Student: The target is the bacterial Putative Se/S carrier protein-like domain-containing protein.

Target sequence: MKEEQAASYGVVLFQSISGALRAEKLLKKQGIDHKLIPVPRHLSSDCGVCLRFLNQNESQIRKTLSGKVEIQSICPL

Starting antibody Fv, numbered sequentially along each chain: VH: QVQLVQSGAEVKKPGASVKVSCKASGYTFTSYSINWVRQAPGQGLEWMGEIVPVFGFTYYDEKFQGRVTMTRDTSISTAYMELSRLRSDDTAVYYCARDEEPGDFSFAYWGQGTTVTVSS VL: DIQMTQSPSFLSASVGDRVTITCRASQSISNDLAWYQQKPEKAPKRLIYKASTLQSGVPSRFSGSGSGTEFTLTISSLQPEDFATYYCQQYKSDPPTFGQGTKLEIK

Folding the sequences together gives this model.
């Protein structure tokens, strides 16, 4: 049984801090709601920070970062 | 045991600045955000902002944007909140608080509070 | 911002009473709600998170329920040490916001 997900967050994981910082700048420039947070304990990445986003914006997140920033993965928060 | 220990009470005049410290112990300082919450006398709790210590990223509530600066010194596991151009309605107890988990935003751990009094 | 409204703002009760405090969110917050107890000149203490999960070390007379927009904190048999101010807090979306508080006093 799938639980209802409304206004939930996802996170973008990165291999490096430089990727995370570039993503933050691109999303800020596009006016897309985002926040850098420490990586949640149920997830792991080499970076130590990840980028939190509203799930409703996932396709816009992917479009903005595609080809510009290498990401490790996009996961539920 | 997770502990957050804050600096002592401050008395300031309008127009001055105050810098409150919050020393963390009992956990990996860079793995969790530090949040700042204040409480005016007889009033409820008001979130001011947070700092993500690993790289010093900050997010402020809009009502404090331009007057608040949050910093940290990871070598001594200490977060700081500085509020400038103080007004009498900035009189409050200022708390630091830590998330339960990153992204959780409920506050399992609180500092003891720092009373800041702003009076002529 | 998501606004949190508590009721009642003030509650007078006797030791042994069952008390109920309600918290309403201006939009759905799923179960991302915490309850805090605050005694005079002390920091808030988290009692409950995820609407119904009791913080370790909190007496079992405290319970939380609800989801979406309506939430309840219940104290099943009021003890002398429970006279305090209680706050709810949503953490579904930024900024985190608190209810205005419910002051629970001895009758």

Tutor: Every structure and outcome here is a computed prediction, with no experiment to confirm it.

Student: What happens with lysine in place of VH Phe57 and phenylalanine in place of VL Asp94?

Tutor: The design ranks worse than the start. Phe57 lies against the target's Leu21 and Leu36, while Asp94 forms salt bridges with its Lys35 and Arg52. The variant has no reliable placement, but either putting charge on a hydrophobic patch or removing those salt bridges could be costly.

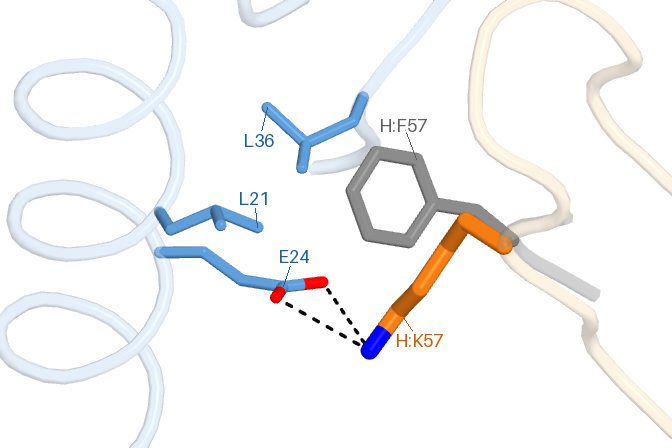
Lysine in place of VH Phe57 near target Leu21, Glu24 and Leu36, with the old side chain gray, the new one orange and target residues blue. Here and below, any dashes link polar atoms that lie close in one sampled model; the text follows the consensus of the predictions, so the two can differ.

Student: And alanine in place of VH Val52?

Tutor: It is expected to be a weaker binder than the start. Val52, in CDR-H2, rests on target Pro38. Alanine may be too short to reach that ring, though the variant's position is uncertain.

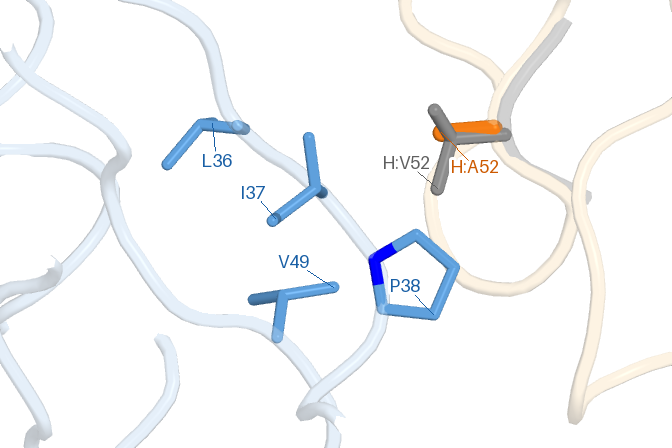
Alanine in place of VH Val52, overlaid on the earlier pose, near target Leu36, Ile37, Pro38 and Val49.

Student: What about tyrosine in place of VH Phe57?

Tutor: The modelled interface deteriorates. Tyrosine adds only a hydroxyl to the ring that meets target Leu21 and Leu36. A polar group may suit those leucines poorly, but there is no dependable pose to show it.

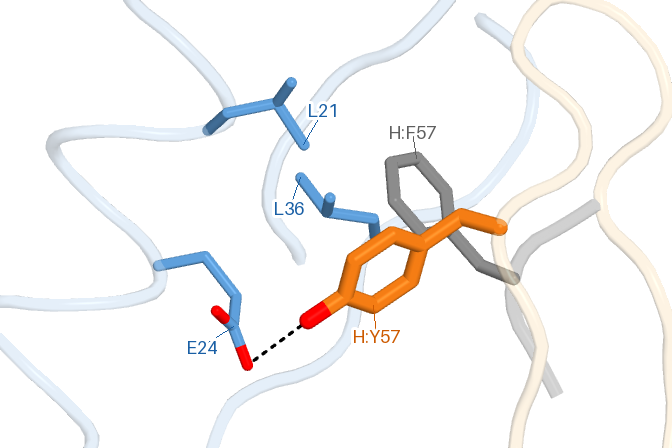
Tyrosine in place of VH Phe57, near target Leu21, Glu24 and Leu36.

Student: How does threonine in place of VH Tyr59 fare, with alanine in place of VL Ser93?

Tutor: That pair ranks worse than the start. Tyr59 presses against target Lys35 and hydrogen-bonds to the Leu36 backbone, whereas Ser93 only grazes target Tyr9. Threonine probably lacks tyrosine's reach, but the new contacts are unclear and the two effects cannot be separated.

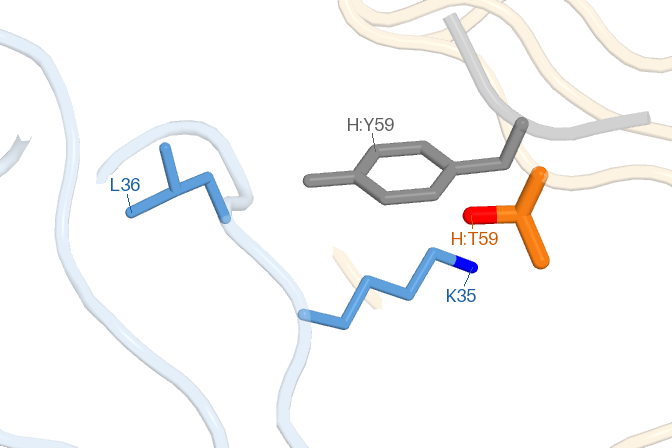
Threonine in place of VH Tyr59, near target Lys35 and Leu36.

Student: What does arginine in place of VH Glu101 do?

Tutor: A weaker binder is expected. Glu101, in CDR-H3, makes a salt bridge with target Arg41. Reversing the charge plausibly turns attraction into repulsion, although the variant cannot be placed with confidence.

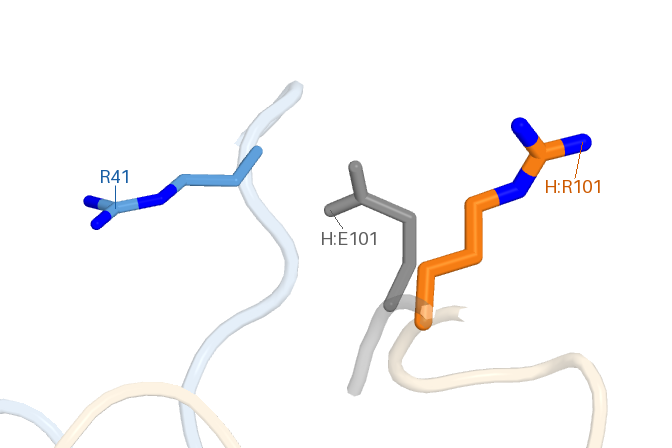
Arginine in place of VH Glu101, near target Arg41.

Student: And tyrosine in place of VH Phe57 together with threonine in place of VH Ser106?

Tutor: This ranks worse, so the start remains the running best. Ser106 has no consistent contact with the target, and the new binding geometry is unresolved. Threonine evidently does not rescue the tyrosine substitution, which is unfavorable alone.

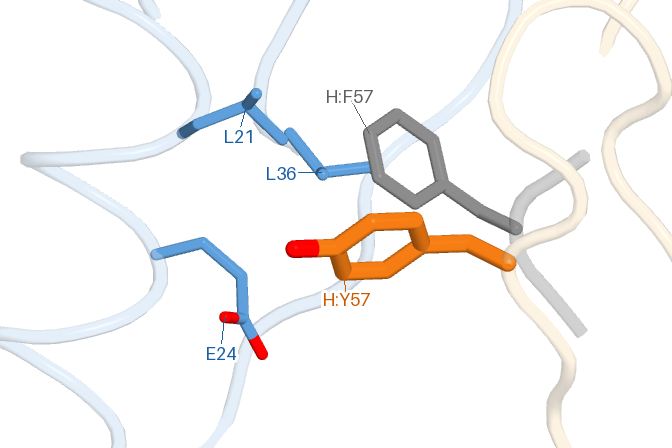
Tyrosine in place of VH Phe57, with target Leu21, Glu24 and Leu36.

Student: What comes of isoleucine in place of VH Phe55?

Tutor: The modelled interface improves greatly, making this the running best. Isoleucine keeps phenylalanine's contacts with target Ile17 and Val49 and adds Leu36, while VH Phe57 now also meets target Glu24. The smaller, branched side chain may fit this hydrophobic patch more snugly and let CDR-H2 settle.

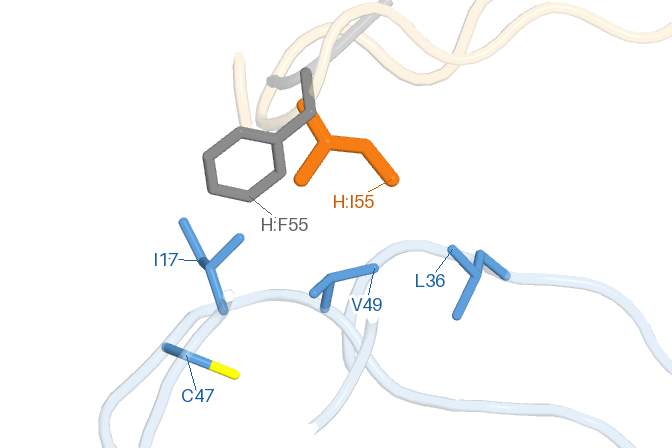
Isoleucine in place of VH Phe55, near target Ile17, Leu36, Cys47 and Val49.

Student: Building on that, what about aspartate in place of VH Ser31?

Tutor: It ranks about the same and is not kept. Serine, in CDR-H1, only brushes target Pro38. Aspartate skims both Pro38 and Arg41 without forming a salt bridge.

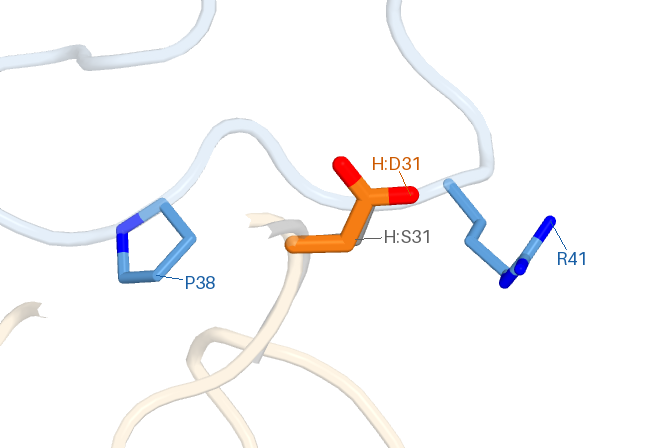
Aspartate in place of VH Ser31, near target Pro38 and Arg41.

Student: And tyrosine in place of VH Phe105?

Tutor: This is expected to be a stronger binder and becomes the running best. Phenylalanine at this CDR-H3 position makes no lasting contact, whereas tyrosine hydrogen-bonds to target Lys35, so the added hydroxyl is the likely reason. VH Glu101 also gains contact with target Pro40 and a hydrogen bond to the His42 backbone.

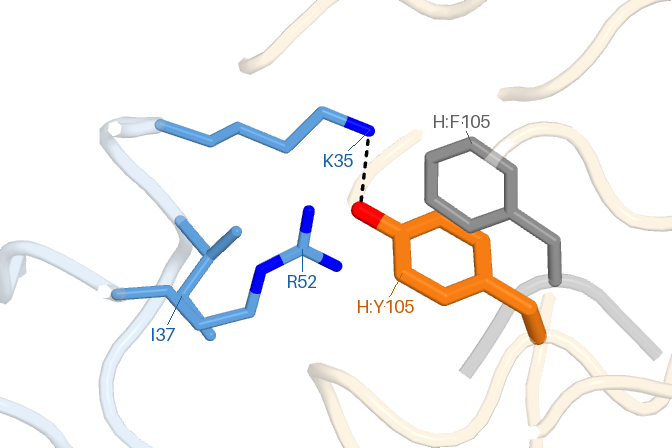
Tyrosine in place of VH Phe105, near target Lys35, Ile37 and Arg52.

Student: What of leucine in place of VH Tyr59, with aspartate in place of VL Lys92?

Tutor: The design ranks far worse than the running best. Leucine cannot make tyrosine's hydrogen bond to the target Leu36 backbone, and aspartate shortens and reverses the charge of a CDR-L3 side chain that lies on target Ala6 and Ala7. Either could matter, and no trustworthy pose emerges.

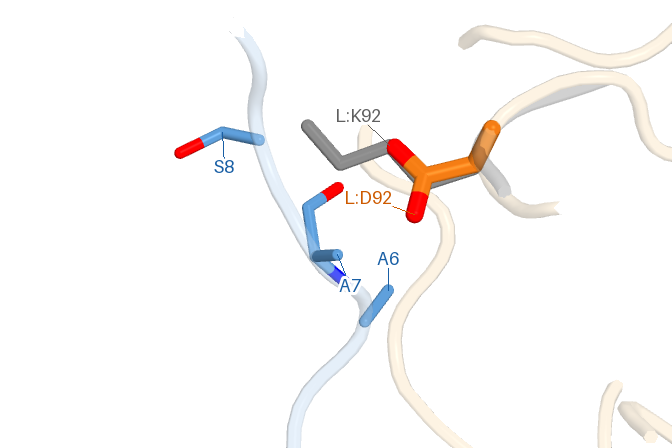
Aspartate in place of VL Lys92, overlaid on the earlier pose, near target Ala6, Ala7 and Ser8.

Student: How about valine in place of VH Phe57 and phenylalanine in place of VH Tyr105?

Tutor: Here the modelled interface deteriorates. Phe57 covers target Leu21, Glu24 and Leu36, but valine hardly reaches the latter two. Phe105 leans on target Ile37 and Arg52 but loses the bond to Lys35, and VH Glu101 lets go of target Pro40 and His42. Both substitutions may contribute.

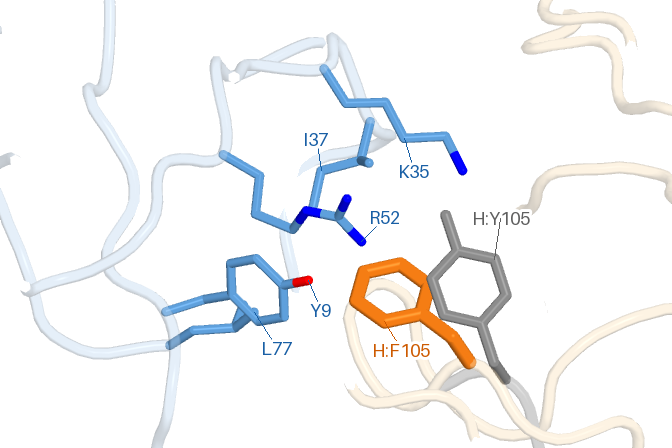
Phenylalanine in place of VH Tyr105, near target residues including Lys35, Ile37 and Arg52.

Student: And arginine in place of VH Tyr59?

Tutor: A much weaker binder is expected. Arginine still touches target Lys35, but brings positive charge close to it and loses the Leu36 backbone bond. The salt bridge from VH Glu50 to Lys35 also disappears, suggesting that the extra charge disturbs the surrounding network.

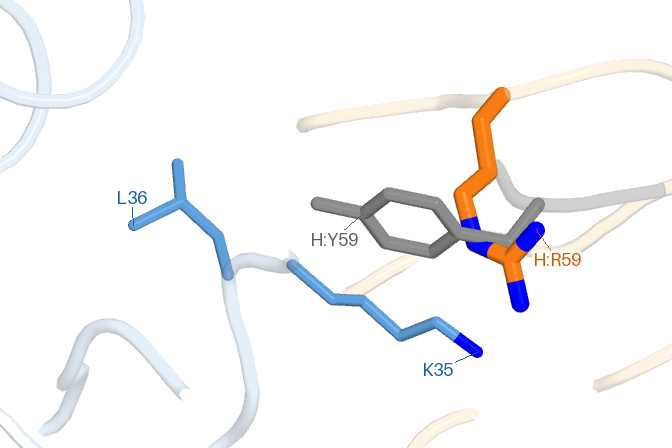
Arginine in place of VH Tyr59, near target Lys35 and Leu36.

Student: What about tyrosine in place of VH Phe57 with phenylalanine in place of VH Tyr105?

Tutor: That combination ranks worse. Tyr57 meets the same target residues as phenylalanine, so its contacts reveal no penalty. Phe105 gives up the hydrogen bond to target Lys35, and VH Glu101 loses its bond to the target His42 backbone. Earlier rounds suggest that each substitution carries a cost.

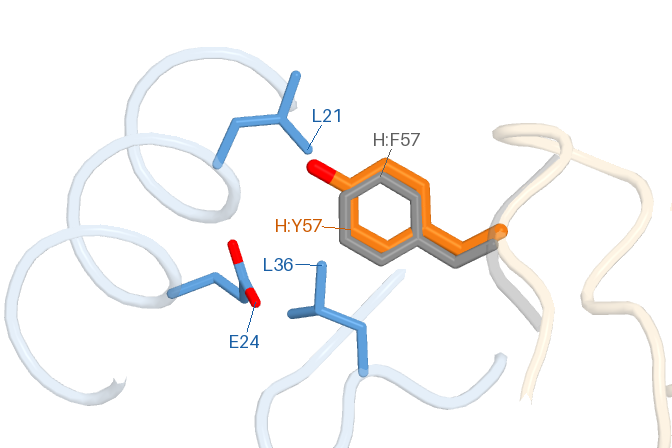
Tyrosine in place of VH Phe57, beside target Leu21, Glu24 and Leu36.

Student: How does aspartate in place of VH Tyr59 fare?

Tutor: The modelled interface deteriorates. Aspartate gains a salt bridge with target Lys35, but the Leu36 backbone bond goes, and VH Phe57 slips off target Leu21. Pairing charges apparently does not make up for those losses.

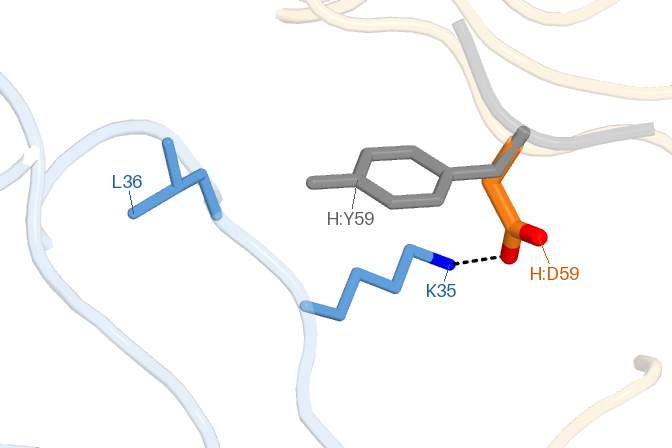
Aspartate in place of VH Tyr59, near target Lys35 and Leu36.

Student: What happens with aspartate in place of VH Glu101 and isoleucine in place of VL Asp94?

Tutor: The variant is expected to be a much weaker binder. Glu101 rests on target Pro40 and Arg41 and hydrogen-bonds to the Arg41 and His42 backbones and the His42 side chain. Aspartate keeps the charge but, being one carbon shorter, may not reach them. Isoleucine cannot replace Asp94's salt bridges with target Lys35 and Arg52. The new geometry is uncertain, and neither substitution can be singled out.

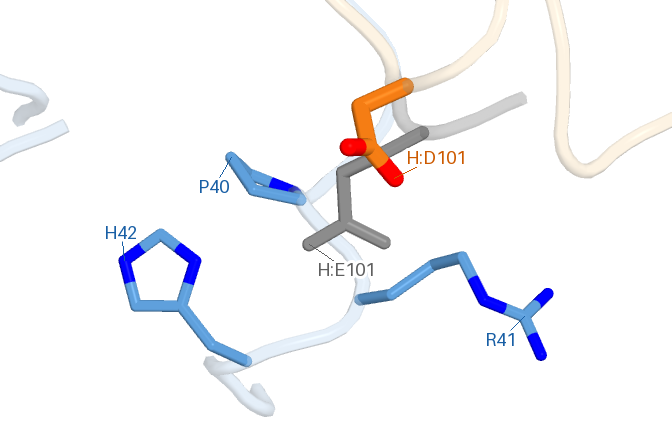
Aspartate in place of VH Glu101, near target Pro40, Arg41 and His42.

Student: And phenylalanine in place of VH Tyr59?

Tutor: It ranks far worse. The ring still lies against target Lys35, but without the hydroxyl it cannot bond to the Leu36 backbone. This is the cleanest sign that the bond matters, and it fits the other replacements at this position.

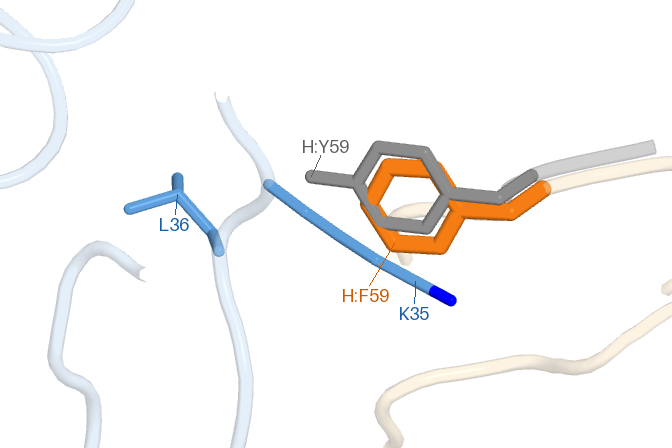
Phenylalanine in place of VH Tyr59, near target Lys35 and Leu36.

Student: What about aspartate in place of VH Ser31 together with leucine in place of VH Val54?

Tutor: The modelled interface improves, and this becomes the running best. Valine, in CDR-H2, only skims target Ile17 and Val49, whereas the longer leucine settles against both and against Gly48. Where serine just grazes target Pro38, aspartate now lies along Arg41 and forms a salt bridge with it. Aspartate alone makes little difference in an earlier round, so leucine may supply the gain or help position it, but that round lacks VH Tyr105 and leucine is never tried alone.

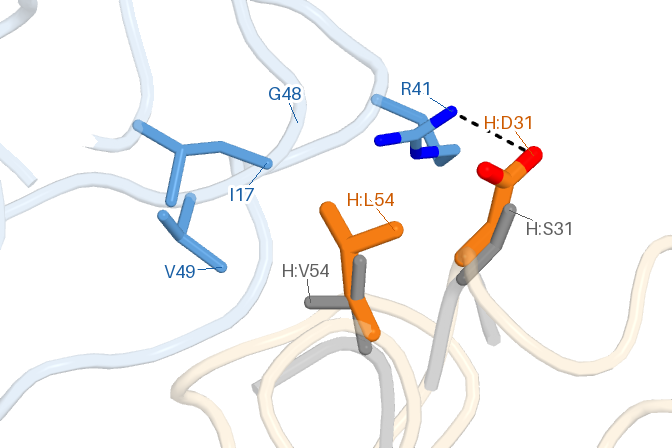
Leucine in place of VH Val54 and aspartate in place of VH Ser31, near target Ile17, Arg41, Gly48 and Val49.

Student: Which design is best overall?

Tutor: That one, which carries VH Asp31, Leu54, Ile55 and Tyr105 with VL unchanged. It ranks far better than the start, and its interface is predicted with confidence.

Final sequence: VH: QVQLVQSGAEVKKPGASVKVSCKASGYTFTDYSINWVRQAPGQGLEWMGEIVPLIGFTYYDEKFQGRVTMTRDTSISTAYMELSRLRSDDTAVYYCARDEEPGDYSFAYWGQGTTVTVSS VL: DIQMTQSPSFLSASVGDRVTITCRASQSISNDLAWYQQKPEKAPKRLIYKASTLQSGVPSRFSGSGSGTEFTLTISSLQPEDFATYYCQQYKSDPPTFGQGTKLEIK

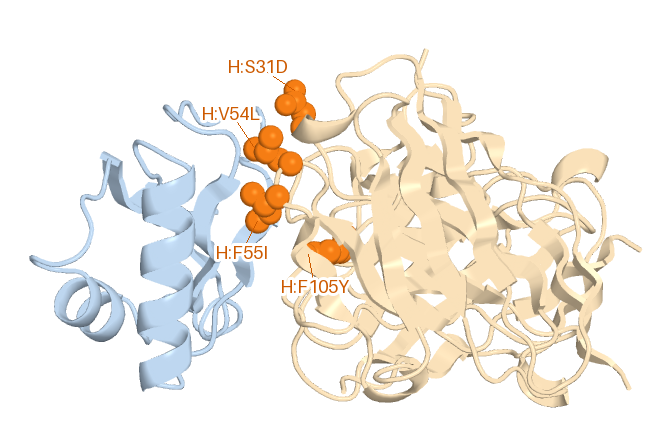
The whole final complex, with the target pale blue, the binder pale orange and the side chains that differ from the start as orange spheres.

Student: So what does this target want from a binder?

Tutor: The predictions favor well-fitted hydrophobic side chains in CDR-H2. VH Leu54 and Ile55 cover the patch around target Ile17 and Val49, VH Phe57 covers target Leu21 and Leu36, and VH Val52 meets target Pro38. Shape seems to count for more than bulk, since isoleucine far outranks phenylalanine at VH position 55.

Around target Lys35, they favor acids and well-placed hydroxyls. VH Glu50 and VL Asp94 form salt bridges with that lysine, VH Tyr105 hydrogen-bonds to it, and VH Tyr59 bonds to the neighboring Leu36 backbone. The target loop bearing Arg41 also suits acids, with VH Glu101 and Asp31 beside it and VH Pro102 lying along it.

The changes to avoid are replacing VH Tyr59, even with phenylalanine, bringing positive charge near target Lys35 or Arg41, shrinking VH Val52, adding a hydroxyl to VH Phe57 and removing the one on VH Tyr105. Keeping VL Asp94 and Lys92 also looks prudent, though the evidence for them comes only from paired substitutions.